Biochemist: The target is a cupin domain protein from Eubacteriales, with this sequence: MYKYAGKILDLPLDTENNFIENSEKRIVFGPNGRFWDNNVMRSFTLHPMVKSVVHSHKWSHLMICLYGQGQFVVGDDVVDVEQGVWAYIPPDVPHYFVNHSEDKDFTFLCIVPPEGEVNPLQPL

The starting minibinder is: SVFEQSQRVYRDALAQGKTLEEAYNDVREFLETVNMNALSDEEMRAITRFKVEAMAAIKAARAAQ

Modelled complex:
Amino acid sequence: MYKYAGKILDLPLDTENNFIENSEKRIVFGPNGRFWDNNVMRSFTLHPMVKSVVHSHKWSHLMICLYGQGQFVVGDDVVDVEQGVWAYIPPDVPHYFVNHSEDKDFTFLCIVPPEGEVNPLQPL
Amino acid sequence: SVFEQSQRVYRDALAQGKTLEEAYNDVREFLETVNMNALSDEEMRAITRFKVEAMAAIKAARAAQ
């Protein structure tokens, strides 16, 4: 069995740096033995009706939806998201993520630089 | 509402003579006490719009220095 492949859902939950209530976060690729020293790919599953924290910061996000439907709200713009939709969130733009489904999960990948693994509720 | 409370925090800070940045940080600290899942879509967008506008005002104030 090839040891450098697997299902995202079999990866450990990251409960220490998950700041979205009623969600699951997993590190897919990144530093510390996850095959990517210069970036972190996180998988987020937002359970039904979940909204993330509204935040902004000095790094960007690369976003790709894997399953379900939801929205990425970026500044004054709303992006309707479904499987295969990508989005780029620039630095210093307030944003949040929403699962409006009453009964289905919304799963997306989020790629940030390593400094993006900090608490998003930082002072200016 | 939570948004109305956040705006009261902001206005009260400014009335006390705090800077725009200090008032914005008071709002951020208030919002840290809030469960985002309890907010309506309208409240979330209002908070986001407030942050866009407040950050722009801080930037403008810094440029005027």
């Amino acid at each position: 069995m090839y040891k450098y492949a697997g299902k995202i859902l079999d990866l450990p939950l990251d409960t220490e740096n998950n700041f979205i209530e009623n969600s699951e976060k997993r590190i897919v690729f990144g530093p510390n033995g996850r095959f990517w020293d210069n970036n972190v790919m996180r998988s987020f599953t937002l359970h039904p009706m979940v909204k993330s924290v509204v935040h902004s910061h000095k790094w960007s996000h690369l976003m790709i939806c894997l399953y379900g439907q939801g929205q990425f709200v970026v500044g004054d713009d709303v992006v309707d998201v479904e499987q295969g939709v990508w989005a780029y969130i620039p630095p210093d733009v307030p944003h949040y993520f929403v699962n409006h489904s009453e009964d289905k999960d919304f799963t997306f990948l989020c790629i940030v630089p390593p400094e993006g693994e900090v608490n998003p509720l930082q002072p200016l | 509402s939570v948004f109305e409370q956040s705006q009261r925090v902001y206005r009260d800070a400014l009335a006390q003579g705090k800077t725009l940045e200090e008032a914005y940080n008071d709002v951020r600290e208030f919002l840290e006490t809030v469960n985002m899942n309890a907010l309506s879509d309208e409240e979330m967008r209002a908070i986001t719009r407030f942050k866009v506008e407040a950050m722009a005002a801080i930037k403008a104030a810094r440029a005027a220095q």

Structural biologist: The structures and binding changes are all computed predictions, and none is confirmed by measurement.

Biochemist: The binder's I47, in helix 3, rests against target V54. What's the binding verdict on I47M?

Structural biologist: Unfavorable: predicted binding is much weaker, so the starting design remains the current lead. The variant can't be placed reliably on the target, which leaves the cause uncertain. Flexible methionine may fit this spot less well than compact, branched isoleucine.

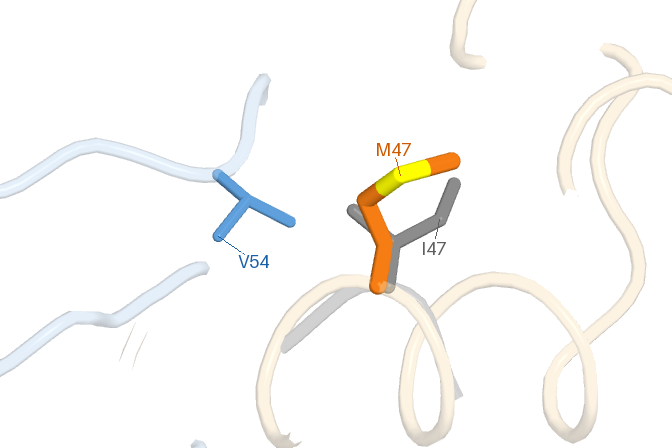
Binder mutation I47M beside target V54, with the old side chain in gray, the new one in orange and the target in blue. Each close-up shows one of several predicted models, with close polar atoms joined by dashes; only those that persist from model to model count as bonds in the text.

Biochemist: In helix 2, binder N25 touches target P123 and hydrogen-bonds to the backbone of L124. What does N25M do to binding?

Structural biologist: It weakens predicted binding, and no trustworthy bound structure emerges. Methionine can't reproduce the amide's hydrogen bond, which might matter in this starting interface.

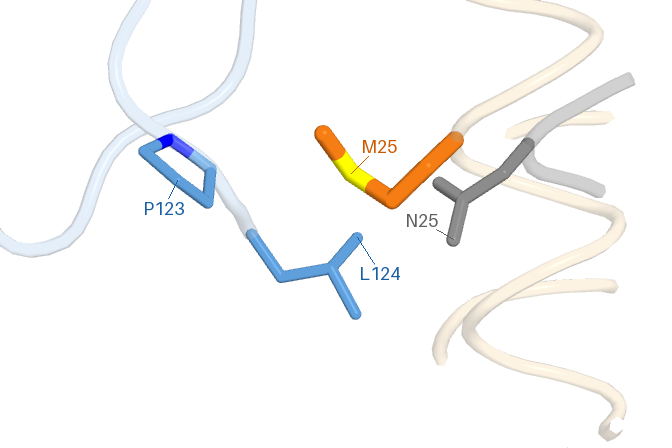
Binder mutation N25M beside target P123 and L124.

Biochemist: How's binding affected by N25V, which replaces that same asparagine at the target's C-terminal tail?

Structural biologist: Negatively, according to the prediction, so N25 stays. The placement is again uncertain. Valine also lacks the amide and is a poor helix former, and either could contribute.

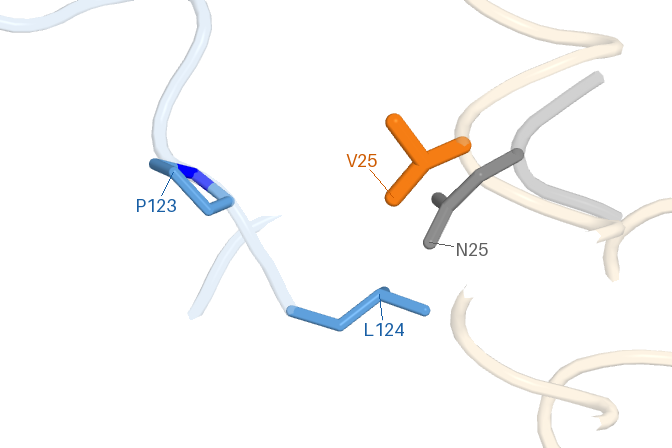
Binder mutation N25V beside target P123 and L124.

Biochemist: The binder's loop residue N37 hydrogen-bonds to the backbone of target E21 and K51. What is the expected outcome of N37E?

Structural biologist: Probably greatly diminished binding, with no dependable complex to inspect. Glutamate is longer, charged and unable to donate a hydrogen bond, so it may be ill suited to such a close approach to the target's backbone.

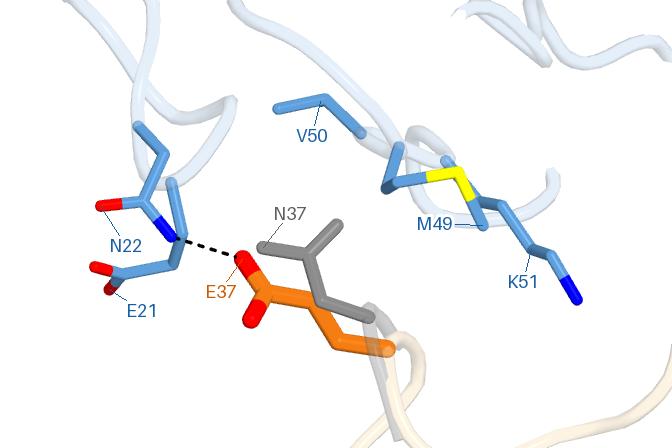
Binder mutation N37E with target E21, N22, M49, V50 and K51.

Biochemist: Binder T48, in helix 3, nestles among target V54, G75 and P94. Can I order T48L without worrying about losing binding?

Structural biologist: No, predicted binding drops sharply, and the binder's position becomes unclear. My inference is that the helix lies close to the target here, leaving room for threonine but too little for leucine.

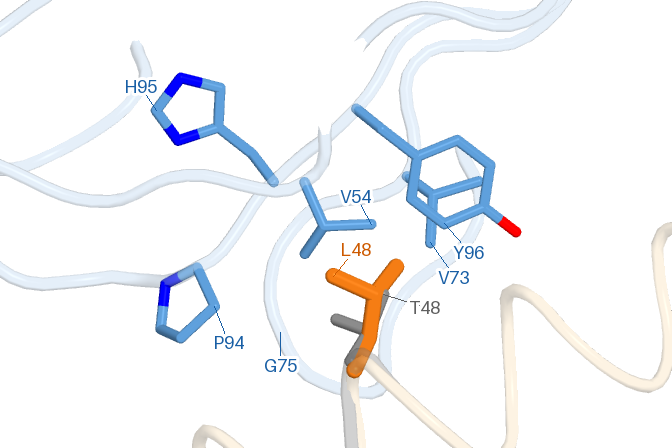
Binder mutation T48L, overlaid on the earlier design's pose, with nearby target residues including V54, G75 and P94.

Biochemist: Binder E21 in helix 2 contacts target L124, binder N37 makes those backbone bonds from the loop, and I58 in helix 3 just grazes target L124. I'm worried about combining E21P, N37Y and I58A. Should I be?

Structural biologist: Yes, binding is predicted to worsen greatly, and there is no reliable bound arrangement. Proline could disturb helix 2, tyrosine could crowd the loop, and alanine could loosen the binder's own packing. Because they come together, I can't single one out.

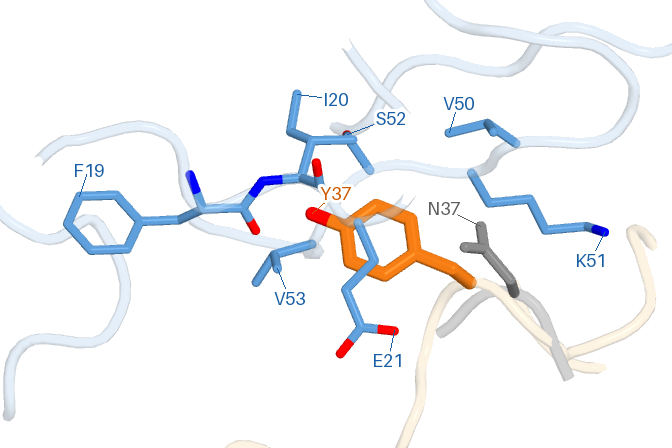
Binder mutation N37Y, overlaid on the earlier design's pose, with target F19 to E21 and V50 to V53.

Biochemist: Binder Y24, in helix 2, leans on target L124. What's the verdict on Y24F?

Structural biologist: Indifferent: no real change in predicted binding, so tyrosine stays. Phenylalanine keeps the contact with target L124, suggesting that the ring does the work in this design.

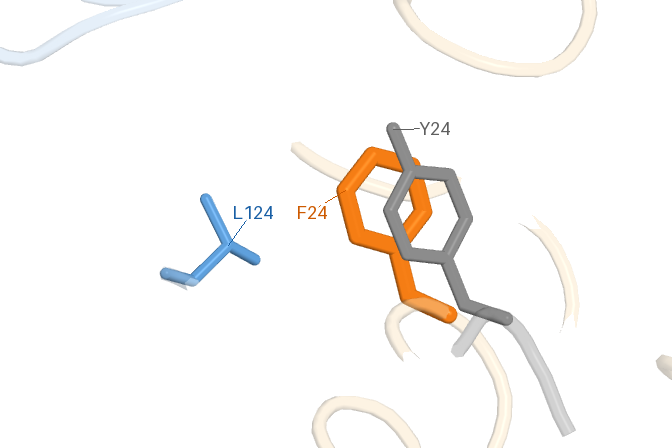
Binder mutation Y24F beside target L124.

Biochemist: Binder R49, in helix 3, only brushes target D76. What does R49Q do to binding?

Structural biologist: It weakens predicted binding severely and leaves no convincing complex. Losing a positive charge near the aspartate could play a part, but so marginal a contact doesn't explain so large a drop.

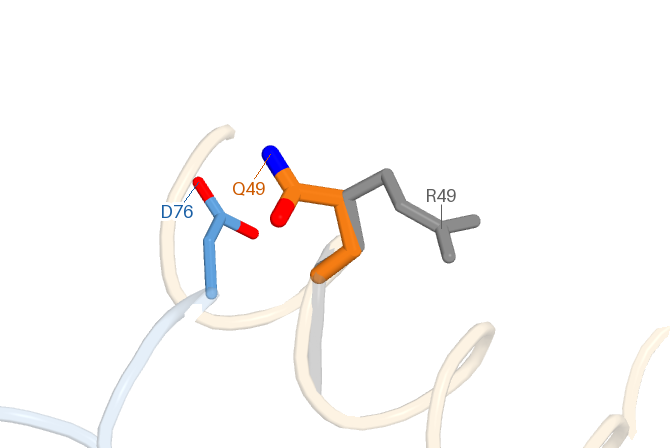
Binder mutation R49Q, overlaid on the earlier design's pose, near target D76.

Biochemist: The binder's own K51, in helix 3, lies against target V54 and P94 and hydrogen-bonds to the V54 backbone. How's binding affected by K51L?

Structural biologist: Very positively in the prediction, and this variant becomes the current lead. Leucine gives up the hydrogen bond but still touches both residues. It probably suits that nonpolar patch because it covers it without burying a charge.

The rest of the interface adjusts too. Binder Y24 gains a hydrogen bond to target S56, while binder N25 and M36 pick up packing against target L124 and K51, respectively. Binder I47 leaves target V54, and binder M55 leaves target S56 and P94.

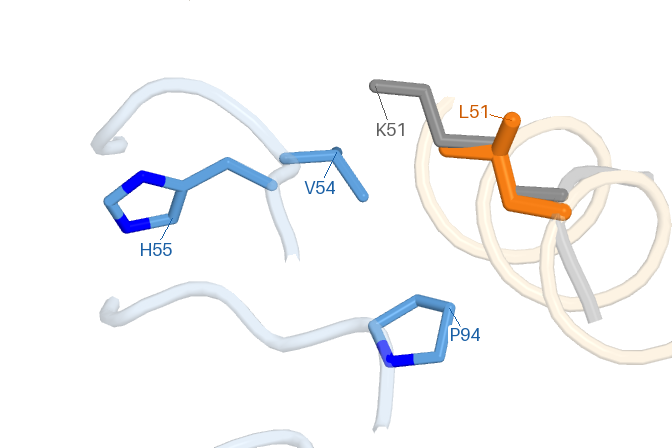
Binder mutation K51L with target V54, H55 and P94.

Biochemist: Binder N25 now touches both target P123 and L124 and still bonds to the L124 backbone. What is the expected outcome of N25M in this background?

Structural biologist: Probably unchanged binding, so it isn't carried forward. Methionine loses the hydrogen bond but keeps both packing contacts. Binder E21 gains contact with target L124, and binder R28 trades a backbone bond at target L121 for one at S56. This mutation was unfavorable earlier, so an interface with binder L51 may depend less on the asparagine.

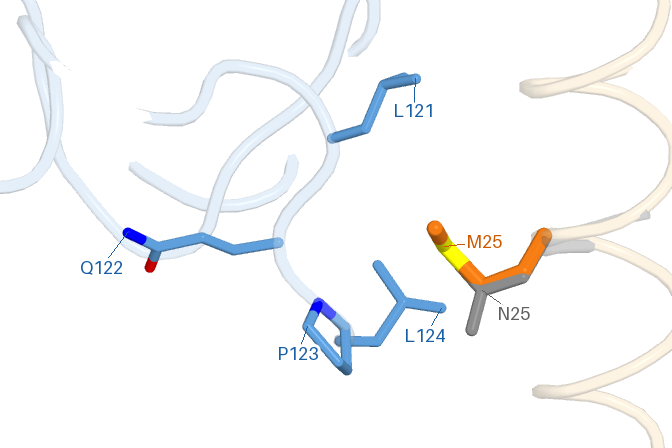
Binder mutation N25M with target L121, Q122, P123 and L124.

Biochemist: In the current lead, loop residue N37 hydrogen-bonds to the backbone of target K51. Can I order N37S without fear of losing binding?

Structural biologist: Yes, binding is predicted to improve, and N37S joins K51L in the current lead. Serine keeps the backbone bond. Binder M36 loses its contact with target K51, and binder R62 is no longer near the like charge of target K58. A small hydrogen-bond donor may seat the loop more comfortably, which would fit the poor showing of the glutamate and tyrosine variants.

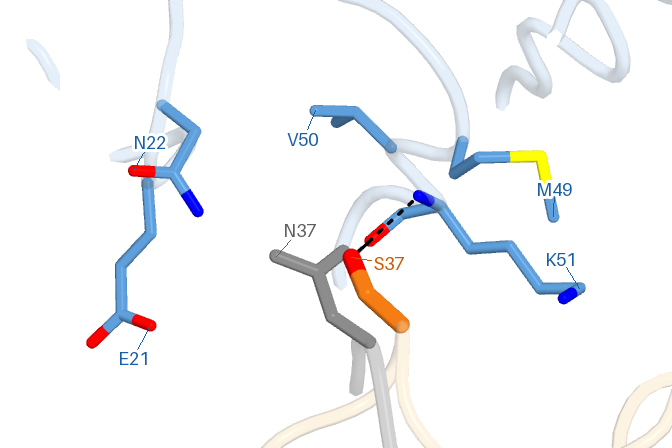
Binder mutation N37S with target E21, N22, M49, V50 and K51.

Biochemist: Binder K59 sits against target D92. Should I worry that K59T might hurt binding?

Structural biologist: No, it seems to leave predicted binding alone, and the current lead stands. Threonine makes no lasting target contact, and binder R62 comes near target K58 again. The lysine's contact appears dispensable.

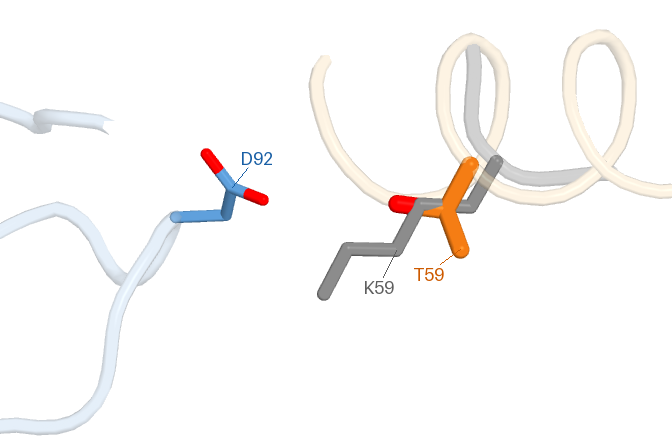
Binder mutation K59T near target D92.

Biochemist: Binder M55, in helix 3, contacts target D92 and L124. What's the binding verdict on M55Y?

Structural biologist: Unfavorable: weaker predicted binding. Tyrosine touches and hydrogen-bonds to target D92 but loses L124. Binder K59 also comes off D92, binder R62 approaches the like-charged target K58, and binder M36 regains target K51. The rigid ring may be unable to span D92 and L124 as a flexible chain can, and the new hydrogen bond apparently doesn't compensate.

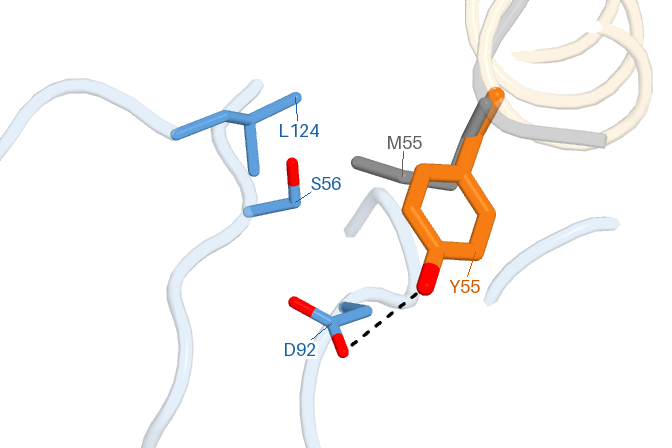
Binder mutation M55Y with target S56, D92 and L124.

Biochemist: Binder N25 still lies against target P123 and L124, with its bond to the L124 backbone. What does N25D do?

Structural biologist: Nothing notable; predicted binding holds steady, and asparagine stays. Aspartate keeps the packing and a backbone hydrogen bond, plausibly because its shape is so similar. Binder E32 loses contact with target L121 at no evident cost.

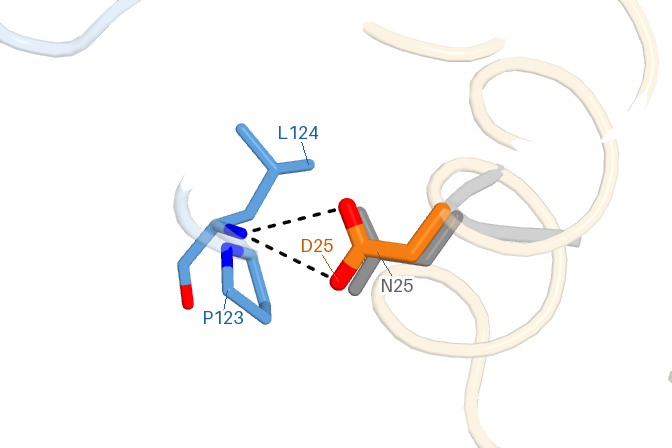
Binder mutation N25D beside target P123 and L124.

Biochemist: In the binder's loop, M36 rests on target S52 and V53. How's binding affected by M36T?

Structural biologist: Positively, by the prediction, so the current lead takes on M36T. Threonine gives up target S52, keeps V53 and adds a hydrogen bond to the target's K51 backbone. Next door, binder S37 gains contact with target V50. A short side chain offering both a methyl and a hydroxyl seems well matched to a valine beside accessible backbone.

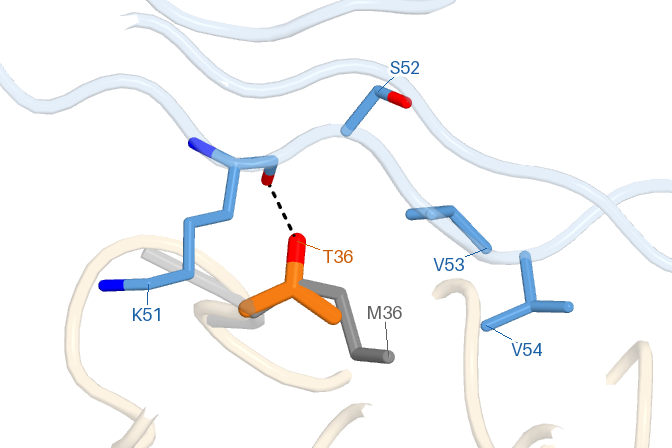
Binder mutation M36T with target K51, S52, V53 and V54.

Biochemist: In helix 2, binder R28 bonds to the backbone of target L121 and Q122, and binder E32 touches L121. In helix 3, M55 contacts target D92 and L124. What is the expected outcome of R28Q, E32D and M55R together?

Structural biologist: Probably improved binding, and all three enter the current lead. The two shorter side chains leave the target's tail: Q28 bonds to the backbone of target V54 and lies against H55, while binder D32 hydrogen-bonds to that histidine.

Binder R55 forms a salt bridge with target D92, hydrogen-bonds to S56 and the D92 backbone, and packs along D92, P94 and L124. Binder R45 gains target V78, while binder K59 loses D92. Arginine's long stem and charged tip look well suited to this mixed surface, but no variant isolates its contribution.

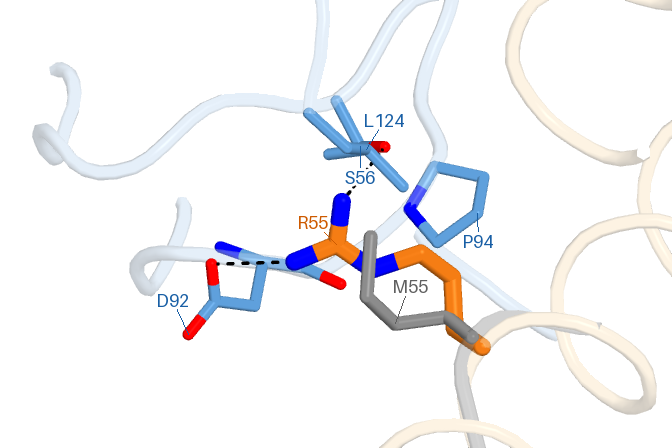
Binder mutation M55R with target S56, D92, P94 and L124.

Biochemist: Binder Y24 bonds to target S56 and touches L124. The backbone of binder loop residue L39 bonds to target K51, and M44 in helix 3 sits against target K51 and Y96. Should I be worried about Y24M, L39D and M44W together?

Structural biologist: Yes, binding is predicted to be far worse. Binder M24 keeps target L124 but loses the S56 bond, binder D39 keeps the backbone bond, and W44 adds target V54 to its contacts. Target K51 even gains packing from binder T36 and a salt bridge from binder D41. However, binder S37 loses both target V50 and K51, and binder R45 loses target V78. The bulky tryptophan or the new charge may displace the loop, though the three effects can't be separated.

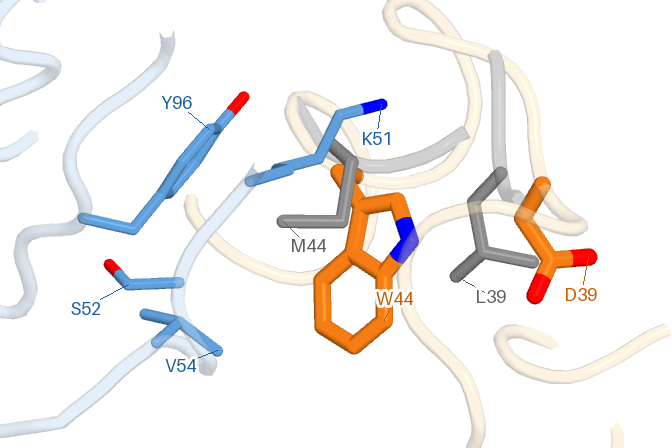
Binder mutations M44W and L39D with target K51, S52, V54 and Y96.

Biochemist: Binder L39 has that backbone bond, D41 in helix 3 touches and hydrogen-bonds to target H100, and binder R55 has its network around target D92. What's the verdict on L39V, D41E and R55P together?

Structural biologist: Unfavorable: much weaker predicted binding. Binder V39 keeps the backbone bond, E41 switches to target Y96, and binder P55 has no stable partner. In helix 2, Y24 and Q28 gain contacts with target S56, but Y24 and N25 lose contacts with the target's tail. Binder E53 also ends up near the like-charged target D76. I suspect proline, which removes the arginine network and can kink a helix, but the other mutations may contribute.

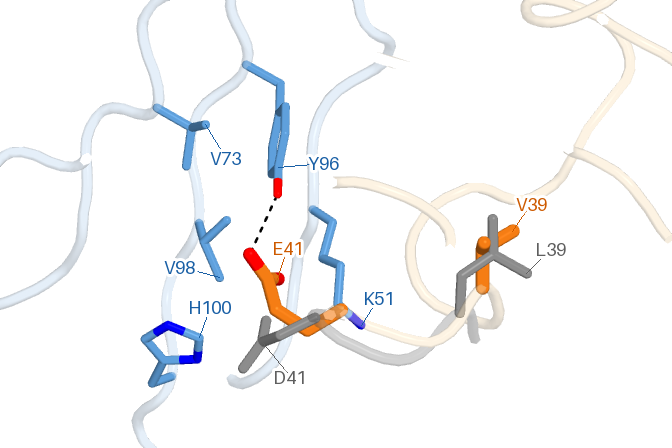
Binder mutations D41E and L39V with target K51, V73, Y96, V98 and H100.

Biochemist: Binder L31, in helix 2, makes only glancing contact with target V53. What does L31I do to binding?

Structural biologist: Nothing notable in the prediction, so leucine stays. Isoleucine hardly reaches V53 either, and a conservative swap at the edge of the interface presumably changes little.

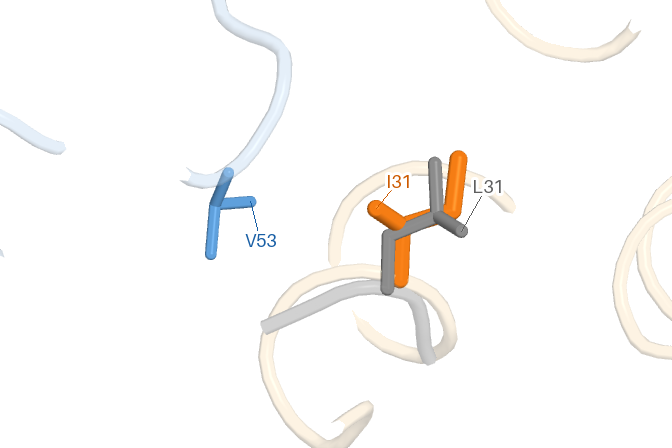
Binder mutation L31I near target V53.

Biochemist: Which design comes out best overall?

Structural biologist: The one carrying R28Q, E32D, M36T, N37S, K51L and M55R. It is predicted to bind far better than the starting design, and its interface is modelled with confidence. Its sequence is: SVFEQSQRVYRDALAQGKTLEEAYNDVQEFLDTVNTSALSDEEMRAITRFLVEARAAIKAARAAQ

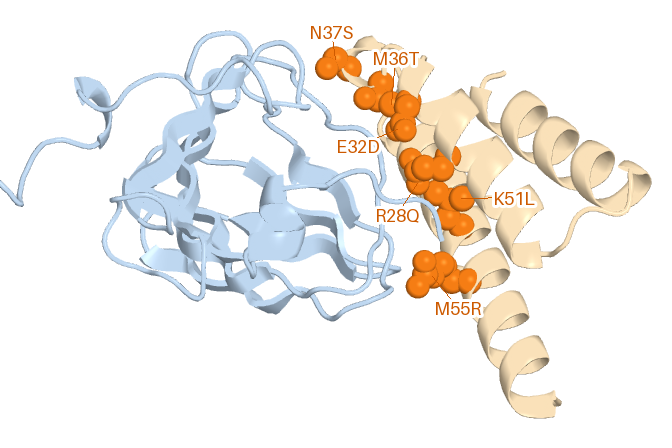
The final complex, with the target in pale blue, the binder in pale orange and the side chains that differ from the start as orange spheres.

Biochemist: So what does this target want from a binder?

Structural biologist: The predictions favor an uncharged, closely fitting center, with binder T48, L51 and V52 covering the patch formed by target V54, G75 and P94. Leucine in place of lysine at binder position 51 is the clearest single gain. In the binder's loop, they favor small hydroxyl-bearing residues, T36 and S37, which bond to the backbone of target K51.

Around that center, they favor binder Q28 and D32 at target H55, along with binder R55 at target D92 and S56, though those three are supported only as a set. Binder Y24 and N25 hold the target's tail and tolerate similar side chains in the backgrounds tried, while binder D41 and M44 meet target H100 and Y96.

The predictions argue against larger side chains at binder positions 37 and 48, tyrosine at 55 and, less directly, tryptophan at 44 or proline in the helices. They also favor keeping binder I47 and R49, whose few contacts don't account for how poorly their replacements fare in the starting design.